Antibody variants against a ParE-like toxin

We begin with an antibody Fv that the calculation cannot place on its target with any confidence. That target is a ParE-like toxin domain protein from a bacterial type II toxin-antitoxin system. All structures and binding effects here are model predictions, and experiments might tell a different story.

The target sequence is: MKIYQSRIFENKIKKFLKQEKGILDKEIKRIIENPFVGEEKKGDLRGVYIHKFKIKTIQYLLSYRMINNGLELIMIGPHENYYRDLKSYLKRR

The starting design is: VH: EVQLVESGGGLVQPGGSLRLSCAASGFDFDYYSMNWVRQAPGKGLEWVGQINKDLLSGTTHYAESVKGRFTISRDDSKNSLYLQMNSLKTEDTAVYYCARGNSRIDEDEMYWGQGTTVTVSS VL: DIVMTQTPLSLSVTPGQPASISCKSSQSGKKQPSKGNINWVLQKPGQSPQRLIYAASKRDSGVPDRFSGSGSGTDFTLKISRVEAEDVGVYYCMQDFFFYTFGQGTKLEIK

Co-folded model of the target and the binder:
Amino acid sequence: MKIYQSRIFENKIKKFLKQEKGILDKEIKRIIENPFVGEEKKGDLRGVYIHKFKIKTIQYLLSYRMINNGLELIMIGPHENYYRDLKSYLKRR
Amino acid sequence: EVQLVESGGGLVQPGGSLRLSCAASGFDFDYYSMNWVRQAPGKGLEWVGQINKDLLSGTTHYAESVKGRFTISRDDSKNSLYLQMNSLKTEDTAVYYCARGNSRIDEDEMYWGQGTTVTVSS
Amino acid sequence: DIVMTQTPLSLSVTPGQPASISCKSSQSGKKQPSKGNINWVLQKPGQSPQRLIYAASKRDSGVPDRFSGSGSGTDFTLKISRVEAEDVGVYYCMQDFFFYTFGQGTKLEIK
């Protein structure tokens, strides 16, 4: 399976500590094993899935979508303004 | 500008070892999977192996012809890809290219280095 | 695993005439490359490989429109509408479904 990632995803994970990357890697492997573990969104975000998980006390949202024989990791961040920023990013790209 | 520059090729005897390097510039190296592809004299292109991006723990995959003898590694702090070749055979004689794998759907461009030549002969 | 089979393996063409190269994919197990995973790569004499076509039919930037790709299922074709001297080299079909798999190559020469 091919794994793609967006530039905003790349930029965000550059700031992650080693432990945080380890948790993220585990959650991405869960998505790879079962892409339907996240919740499919509707409307403007149709086809985009959201997987929620915690790192310590902070809940992170990870958006992704399934493409031809692959998975695109779109955006990761905490819940504040997340959907507004996700919609804005997808609209301009 | 994206550049990939291979080095470390040379003449080596059967059973010997050699380490190839690929220096990357012009892109965020740590977000891309990287491939080694080789071409024996007068022959076609043959995929050697791949190393995934850092996020996926840098997992590696190899062609059956080199499995157990070749090891791919990367050093993201140096923007460098490596191919360690052990127990070399005459059939490993080839030009070795590094090639950038895909990272983004909307920026899917393929880049190859110039190649470095490995000759395995007694 | 996936096998890519090209025909012909050698092609000699008068300048200005068309050329056509066929590529067939085979596979074992459940996984099969789609047209989204089919690429055409050219290696000119003394040069590194360069991709011409991706997703079976989409031209890379800077590739002349005399190059076109087509196909679906397991059968893919690269066509050159009018061969020019600069088109000499070896053409590979290639899948990138999981890893890279190359066809044997087709050497294009000018008569």

Numbering is sequential along each chain. Antibody residues carry a VH or VL label, and unlabelled residues belong to the target.

Our first candidate changes VH Gly101 to Asp in CDR-H3 and VL Asn37 to Tyr in CDR-L1. It is predicted to bind far better. A defined pose appears, with the aspartate forming a salt bridge to Lys2, while the tyrosine rests against Lys2 and Asn69 and hydrogen bonds to the Gly70 backbone. Pairing the lysine's charge plausibly helps, though the two effects cannot be separated. Both substitutions carry forward into the parent, our best design so far.

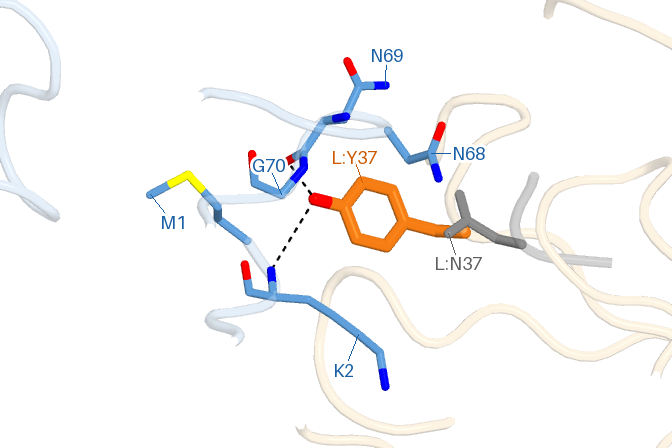
VL Asn37 to Tyr, with the old side chain gray, the new one orange, and target residues including Lys2, Asn69 and Gly70 blue. The close-ups each come from a single predicted structure, whose polar contacts are dashed; the text follows the consensus of the predictions, so the two can differ.

Next we take VH Ser103 to Phe, VL Tyr37 to Ala and VL Asp96 to Gln. The calculation strongly disfavors this and finds no reliable pose. In the parent, VH Ser103 in CDR-H3 bonds backbone to backbone with Gln5, and VL Asp96 in CDR-L3 also pairs with Lys2. Crowding that backbone bond or stripping partners from the lysine could each be costly.

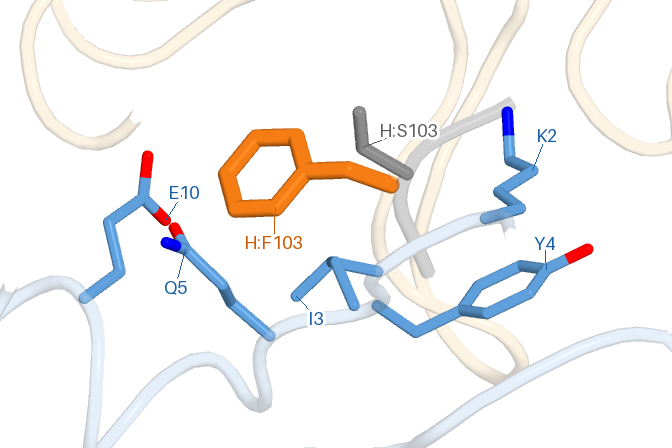
VH Ser103 to Phe, near target Ile3, Tyr4 and Gln5.

With VH Ser103 to Lys and VL Tyr37 to Thr, predicted binding is far worse. The placement becomes uncertain. A long lysine may not fit where the backbones meet, and threonine may not reach what the tyrosine touches.

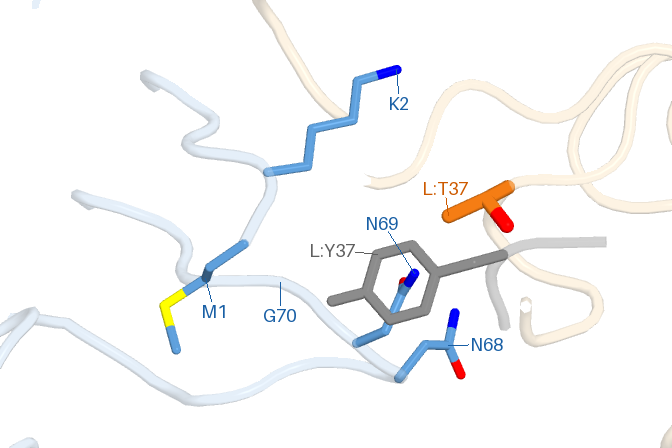
VL Tyr37 to Thr, beside target Lys2, Asn69 and Gly70.

Now consider VH Tyr31 to Ser, VH Asp54 to Glu and VL Ser34 to Asn. This candidate is heavily disfavored. The CDR-H1 tyrosine lies across helix residues Glu10, Ile13 and Lys14, whereas serine only grazes Gln5 and Glu10. In CDR-H2, glutamate loses the aspartate's salt bridge to Lys21, suggesting that length matters as well as charge. The VL substitution trades a hydrogen bond to Asn69 for contact with Asn68.

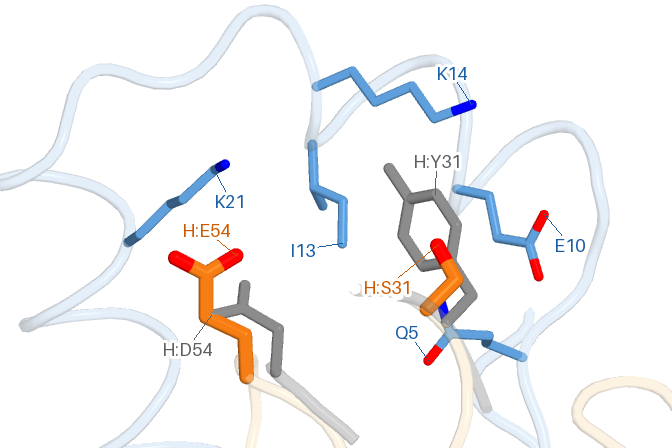
VH Tyr31 to Ser and VH Asp54 to Glu, with target Glu10, Ile13, Lys14 and Lys21.

Changing VH Leu56 to Ala and VH Ile105 to Phe gives much worse predicted binding, with no dependable pose. The parent's leucine touches Ile3, and its isoleucine sits against Tyr4 and Glu72, all on target strands. Alanine may leave a gap, while the ring may be the wrong shape.

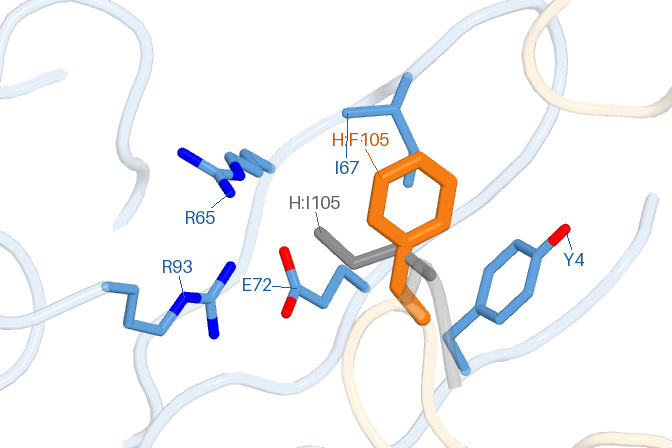
VH Ile105 to Phe, among target Tyr4, Ile67 and Glu72.

The next candidate, VH Ser103 to Ile with VH Arg104 to Thr, is strongly disfavored and cannot be placed reliably. The arginine lies against Arg7, despite their like charges, and forms a salt bridge with Glu10. Threonine cannot supply that charge, and a branched neighbor may disturb the backbone bond to Gln5.

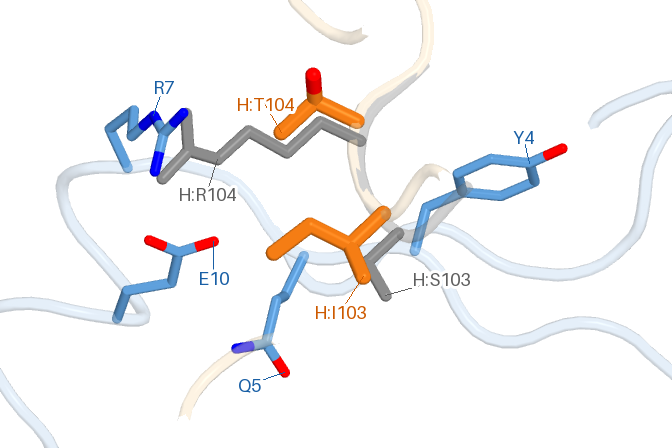
VH Arg104 to Thr and VH Ser103 to Ile, with target Gln5, Arg7 and Glu10.

What about VH Lys53 to Ser with VL Tyr37 to Asn? The pair is predicted to bind far worse, and the pose is unresolved. In the parent, this CDR-H2 lysine hydrogen bonds to Gln5 and the Ile3 backbone. Serine is probably too short for that, although the tyrosine's contacts with Lys2 and Asn69 are at stake too.

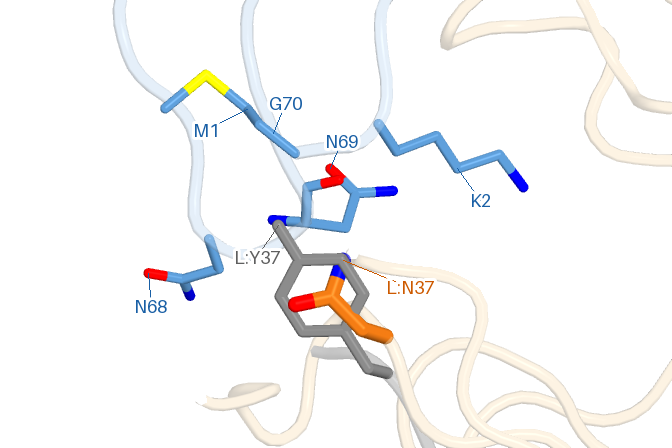
VL Tyr37 to Asn, facing target Lys2, Asn68 and Asn69.

We then change VH Ser103 to Met and VH Ile105 to Pro, which the calculation disfavors by a wide margin. No clear pose emerges. Proline replaces the side chain that meets Tyr4 and Glu72, and both its rigidity and methionine's bulk could distort the loop beside Gln5.

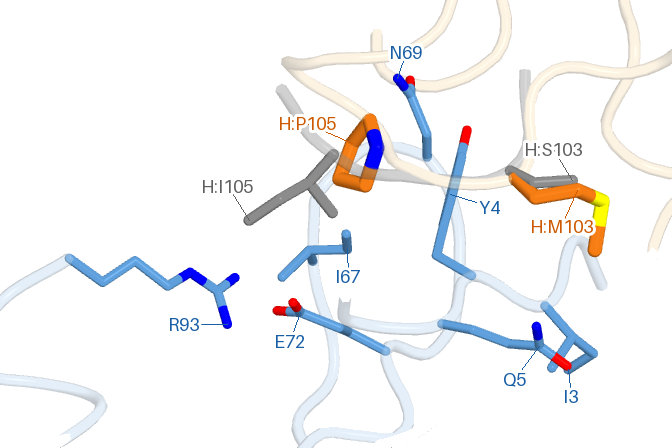
VH Ile105 to Pro and VH Ser103 to Met, near target Tyr4, Gln5 and Glu72.

Combining VH Tyr31 to His with VL Ser34 to Arg makes predicted binding much worse. Histidine still meets Glu10 and Lys14, but loses Ile13 and the hydrogen bonds to Gln5 and Glu10, so the smaller ring seems an incomplete replacement. The arginine gives up serine's bond to Asn69 without finding a lasting partner.

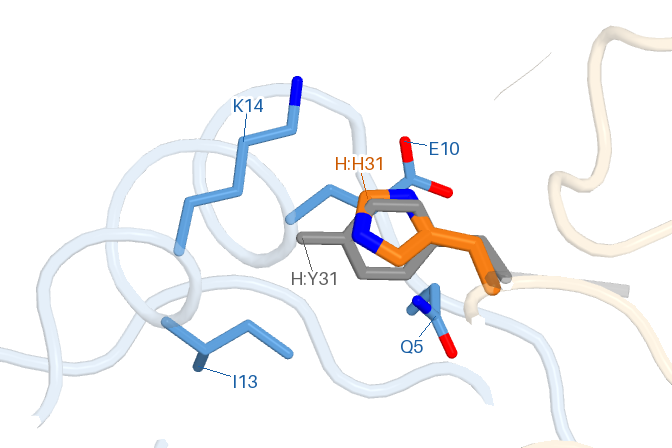
VH Tyr31 to His, against target Glu10, Ile13 and Lys14.

Here is VH Ser57 to Arg with VL Asp96 to Tyr, a strongly disfavored candidate. The arginine reaches Asp25, where serine only brushes Lys29. But the new tyrosine merely leans on Lys2, and VL Tyr37 loses touch with that lysine. A neutral ring appears to be a poor exchange for a salt bridge.

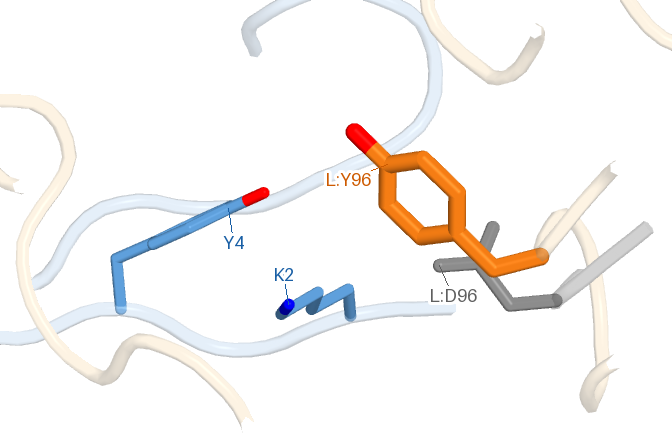
VL Asp96 to Tyr, beside target Lys2 and Tyr4.

Taking VH Tyr31 to Gln, VH Ser103 to Trp and VL Asp96 to Gln leaves predicted binding far worse, with no trustworthy placement. The helix contacts, the backbone bond to Gln5 and a salt bridge to Lys2 are all put at risk, so we cannot assign the blame.

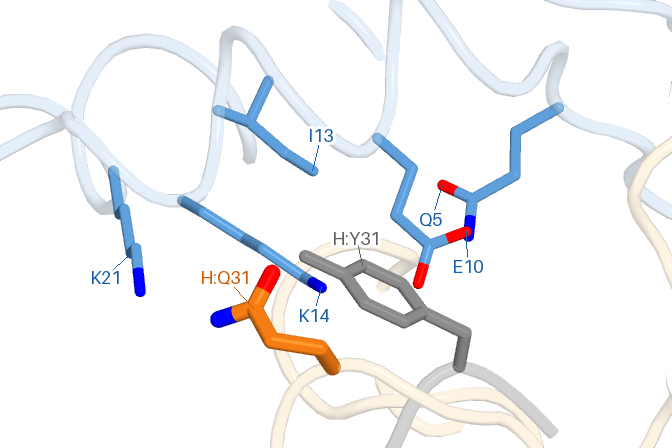
VH Tyr31 to Gln, with target Gln5, Glu10, Ile13 and Lys14.

For VH Tyr31 to Lys and VH Lys53 to Trp, the calculation is sharply unfavorable and settles on no pose. Both original residues hydrogen bond to Gln5. The new lysine may be repelled by Lys14, and tryptophan may be too bulky beside the Ile3 backbone.

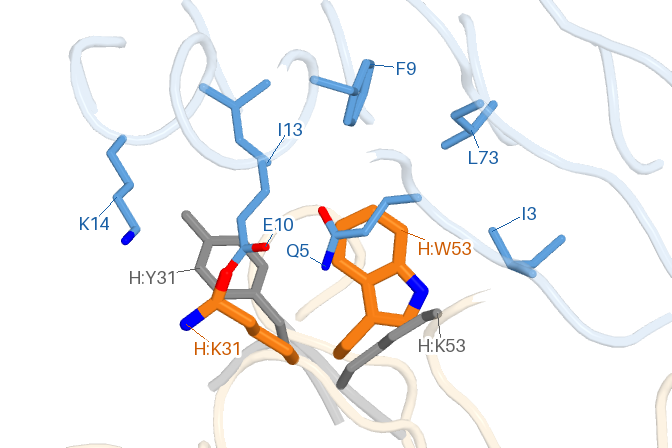
VH Tyr31 to Lys and VH Lys53 to Trp, near target Ile3, Gln5, Glu10 and Lys14.

Now we change VH Ser103 to Ala and VL Phe97 to Gly. This candidate is predicted to bind better. Alanine keeps the backbone bond to Gln5, which needs no side-chain hydroxyl. In CDR-L3, phenylalanine hardly reaches Met1, and glycine only skims Met1 and Lys2. These contacts do not explain the gain. Both substitutions enter the parent.

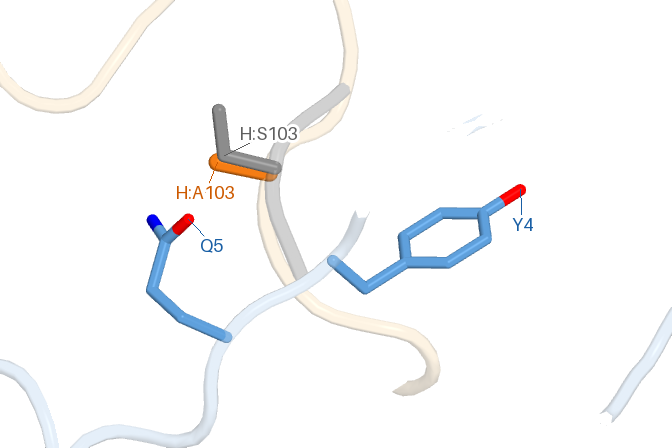
VH Ser103 to Ala, next to target Tyr4 and Gln5.

Against this new parent, VH Tyr31 to His, VL Tyr37 to His and VL Gly97 to Tyr are together disfavored. The VH histidine keeps the helix contacts but loses the hydrogen bond to the Glu10 backbone. The VL histidine stays bonded to the Asn68 backbone but releases that of Asn69. Those losses may outweigh the new tyrosine's contact with Asn69.

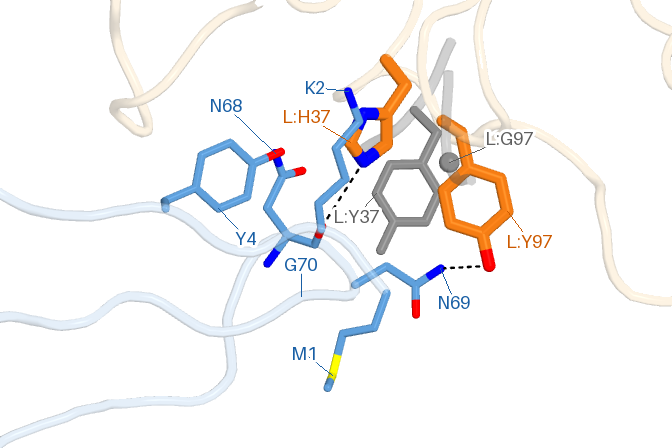
VL Tyr37 to His and VL Gly97 to Tyr, with target Lys2, Asn68 and Asn69.

Another candidate takes VH Asp28 to Trp, VH Tyr31 to Asn and VL Asp96 to Tyr, and is predicted to bind far worse. In CDR-H1, tryptophan covers Glu10, Ile13 and Lys14, while asparagine hydrogen bonds to Gln5 and Glu10. Yet the salt bridges from VH Asp28 to Lys14 and from VL Asp96 to Lys2 disappear, and the new contacts apparently cannot compensate.

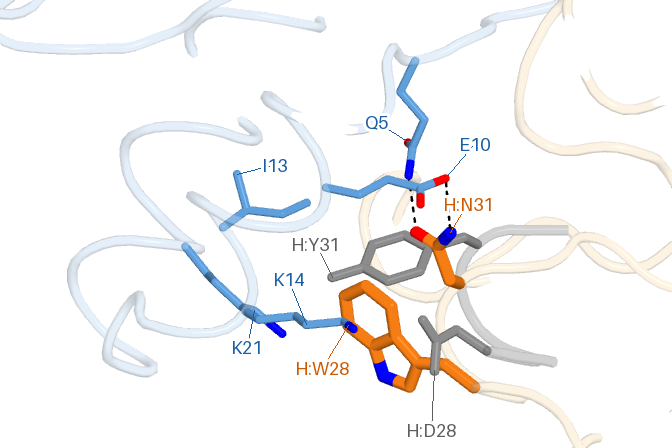
VH Tyr31 to Asn and VH Asp28 to Trp, along target Glu10, Ile13 and Lys14.

When we pair VH Ala103 to Met with VL Ser34 to Asn, the result is heavily disfavored. Methionine keeps the backbone bond and presses against Gln5, but the pose shifts: VH Asp28 switches from Lys14 to Lys21, and VH Tyr31 no longer rests on Glu10. The asparagine loses serine's faint contact with Asn69. Extra bulk beside Gln5 may be displacing the antibody.

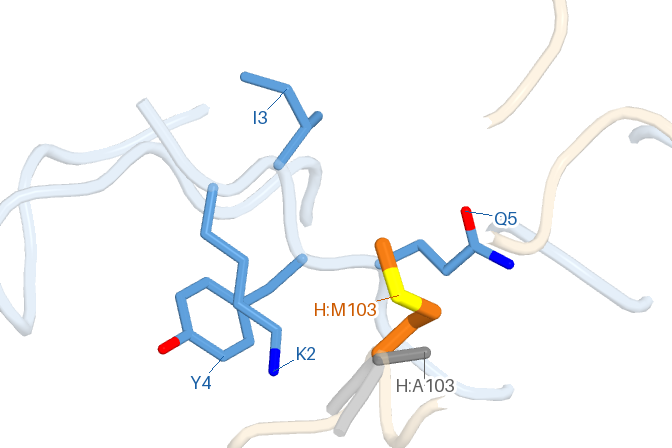
VH Ala103 to Met, beside target Ile3, Tyr4 and Gln5.

Consider VH Leu55 to Tyr, VL Ser34 to Gly and VL Tyr37 to Asn. The calculation favors this candidate, and all three substitutions are kept. Where the CDR-H2 leucine touches Gln5 and Phe9, tyrosine also reaches Ile13, Ile28 and Leu73 and hydrogen bonds to Gln5. Glycine, like serine, only grazes Asn69. The asparagine gives up Lys2 but bonds to Asn69 and the Asn68 backbone. Fuller coverage of the hydrophobic patch is a plausible reason, though no variant isolates it.

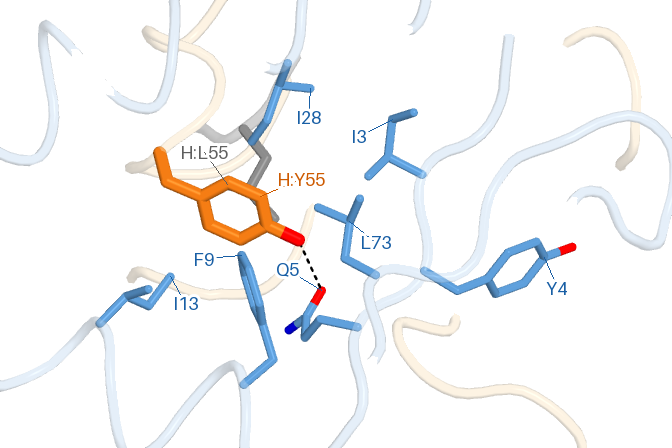
VH Leu55 to Tyr, among target Gln5, Phe9, Ile13, Ile28 and Leu73.

That candidate is the best overall, predicted to bind far better than the start. It differs by VH Tyr55, VH Asp101, VH Ala103, VL Gly34 and VL Gly97, and its interface is modelled with confidence.

Its sequence is: VH: EVQLVESGGGLVQPGGSLRLSCAASGFDFDYYSMNWVRQAPGKGLEWVGQINKDYLSGTTHYAESVKGRFTISRDDSKNSLYLQMNSLKTEDTAVYYCARDNARIDEDEMYWGQGTTVTVSS VL: DIVMTQTPLSLSVTPGQPASISCKSSQSGKKQPGKGNINWVLQKPGQSPQRLIYAASKRDSGVPDRFSGSGSGTDFTLKISRVEAEDVGVYYCMQDGFFYTFGQGTKLEIK

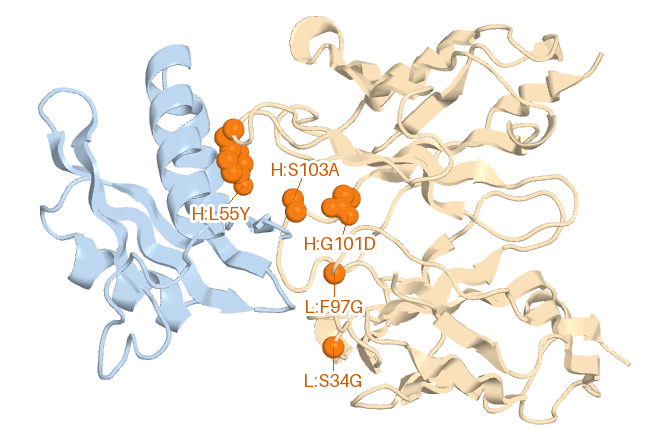
The whole complex, with the target pale blue, the antibody pale orange, and side chains that differ from the start as orange spheres.

So what does this target want? Since substitutions always come in groups here, each preference is an inference. The predictions favor acidic side chains at VH 101 and VL 96 to pair with Lys2. They favor tyrosine at VH 31 to lie along the helix, and at VH 55 to cover the patch around Phe9. At VH 103, where the backbone meets Gln5, they favor something small, alanine or serine.

Around that core, the favored designs keep VH Lys53 for hydrogen bonds, VH Leu56 and VH Ile105 for aliphatic contacts, and VH Asp28, VH Asp54 and VH Arg104 opposite Lys14, Lys21 and Glu10, respectively. VL 37 can engage the Asn69 loop as either tyrosine or asparagine. The predictions advise against bulk at VH 103, replacing VH Tyr31, and trading a salt bridge for a neutral ring.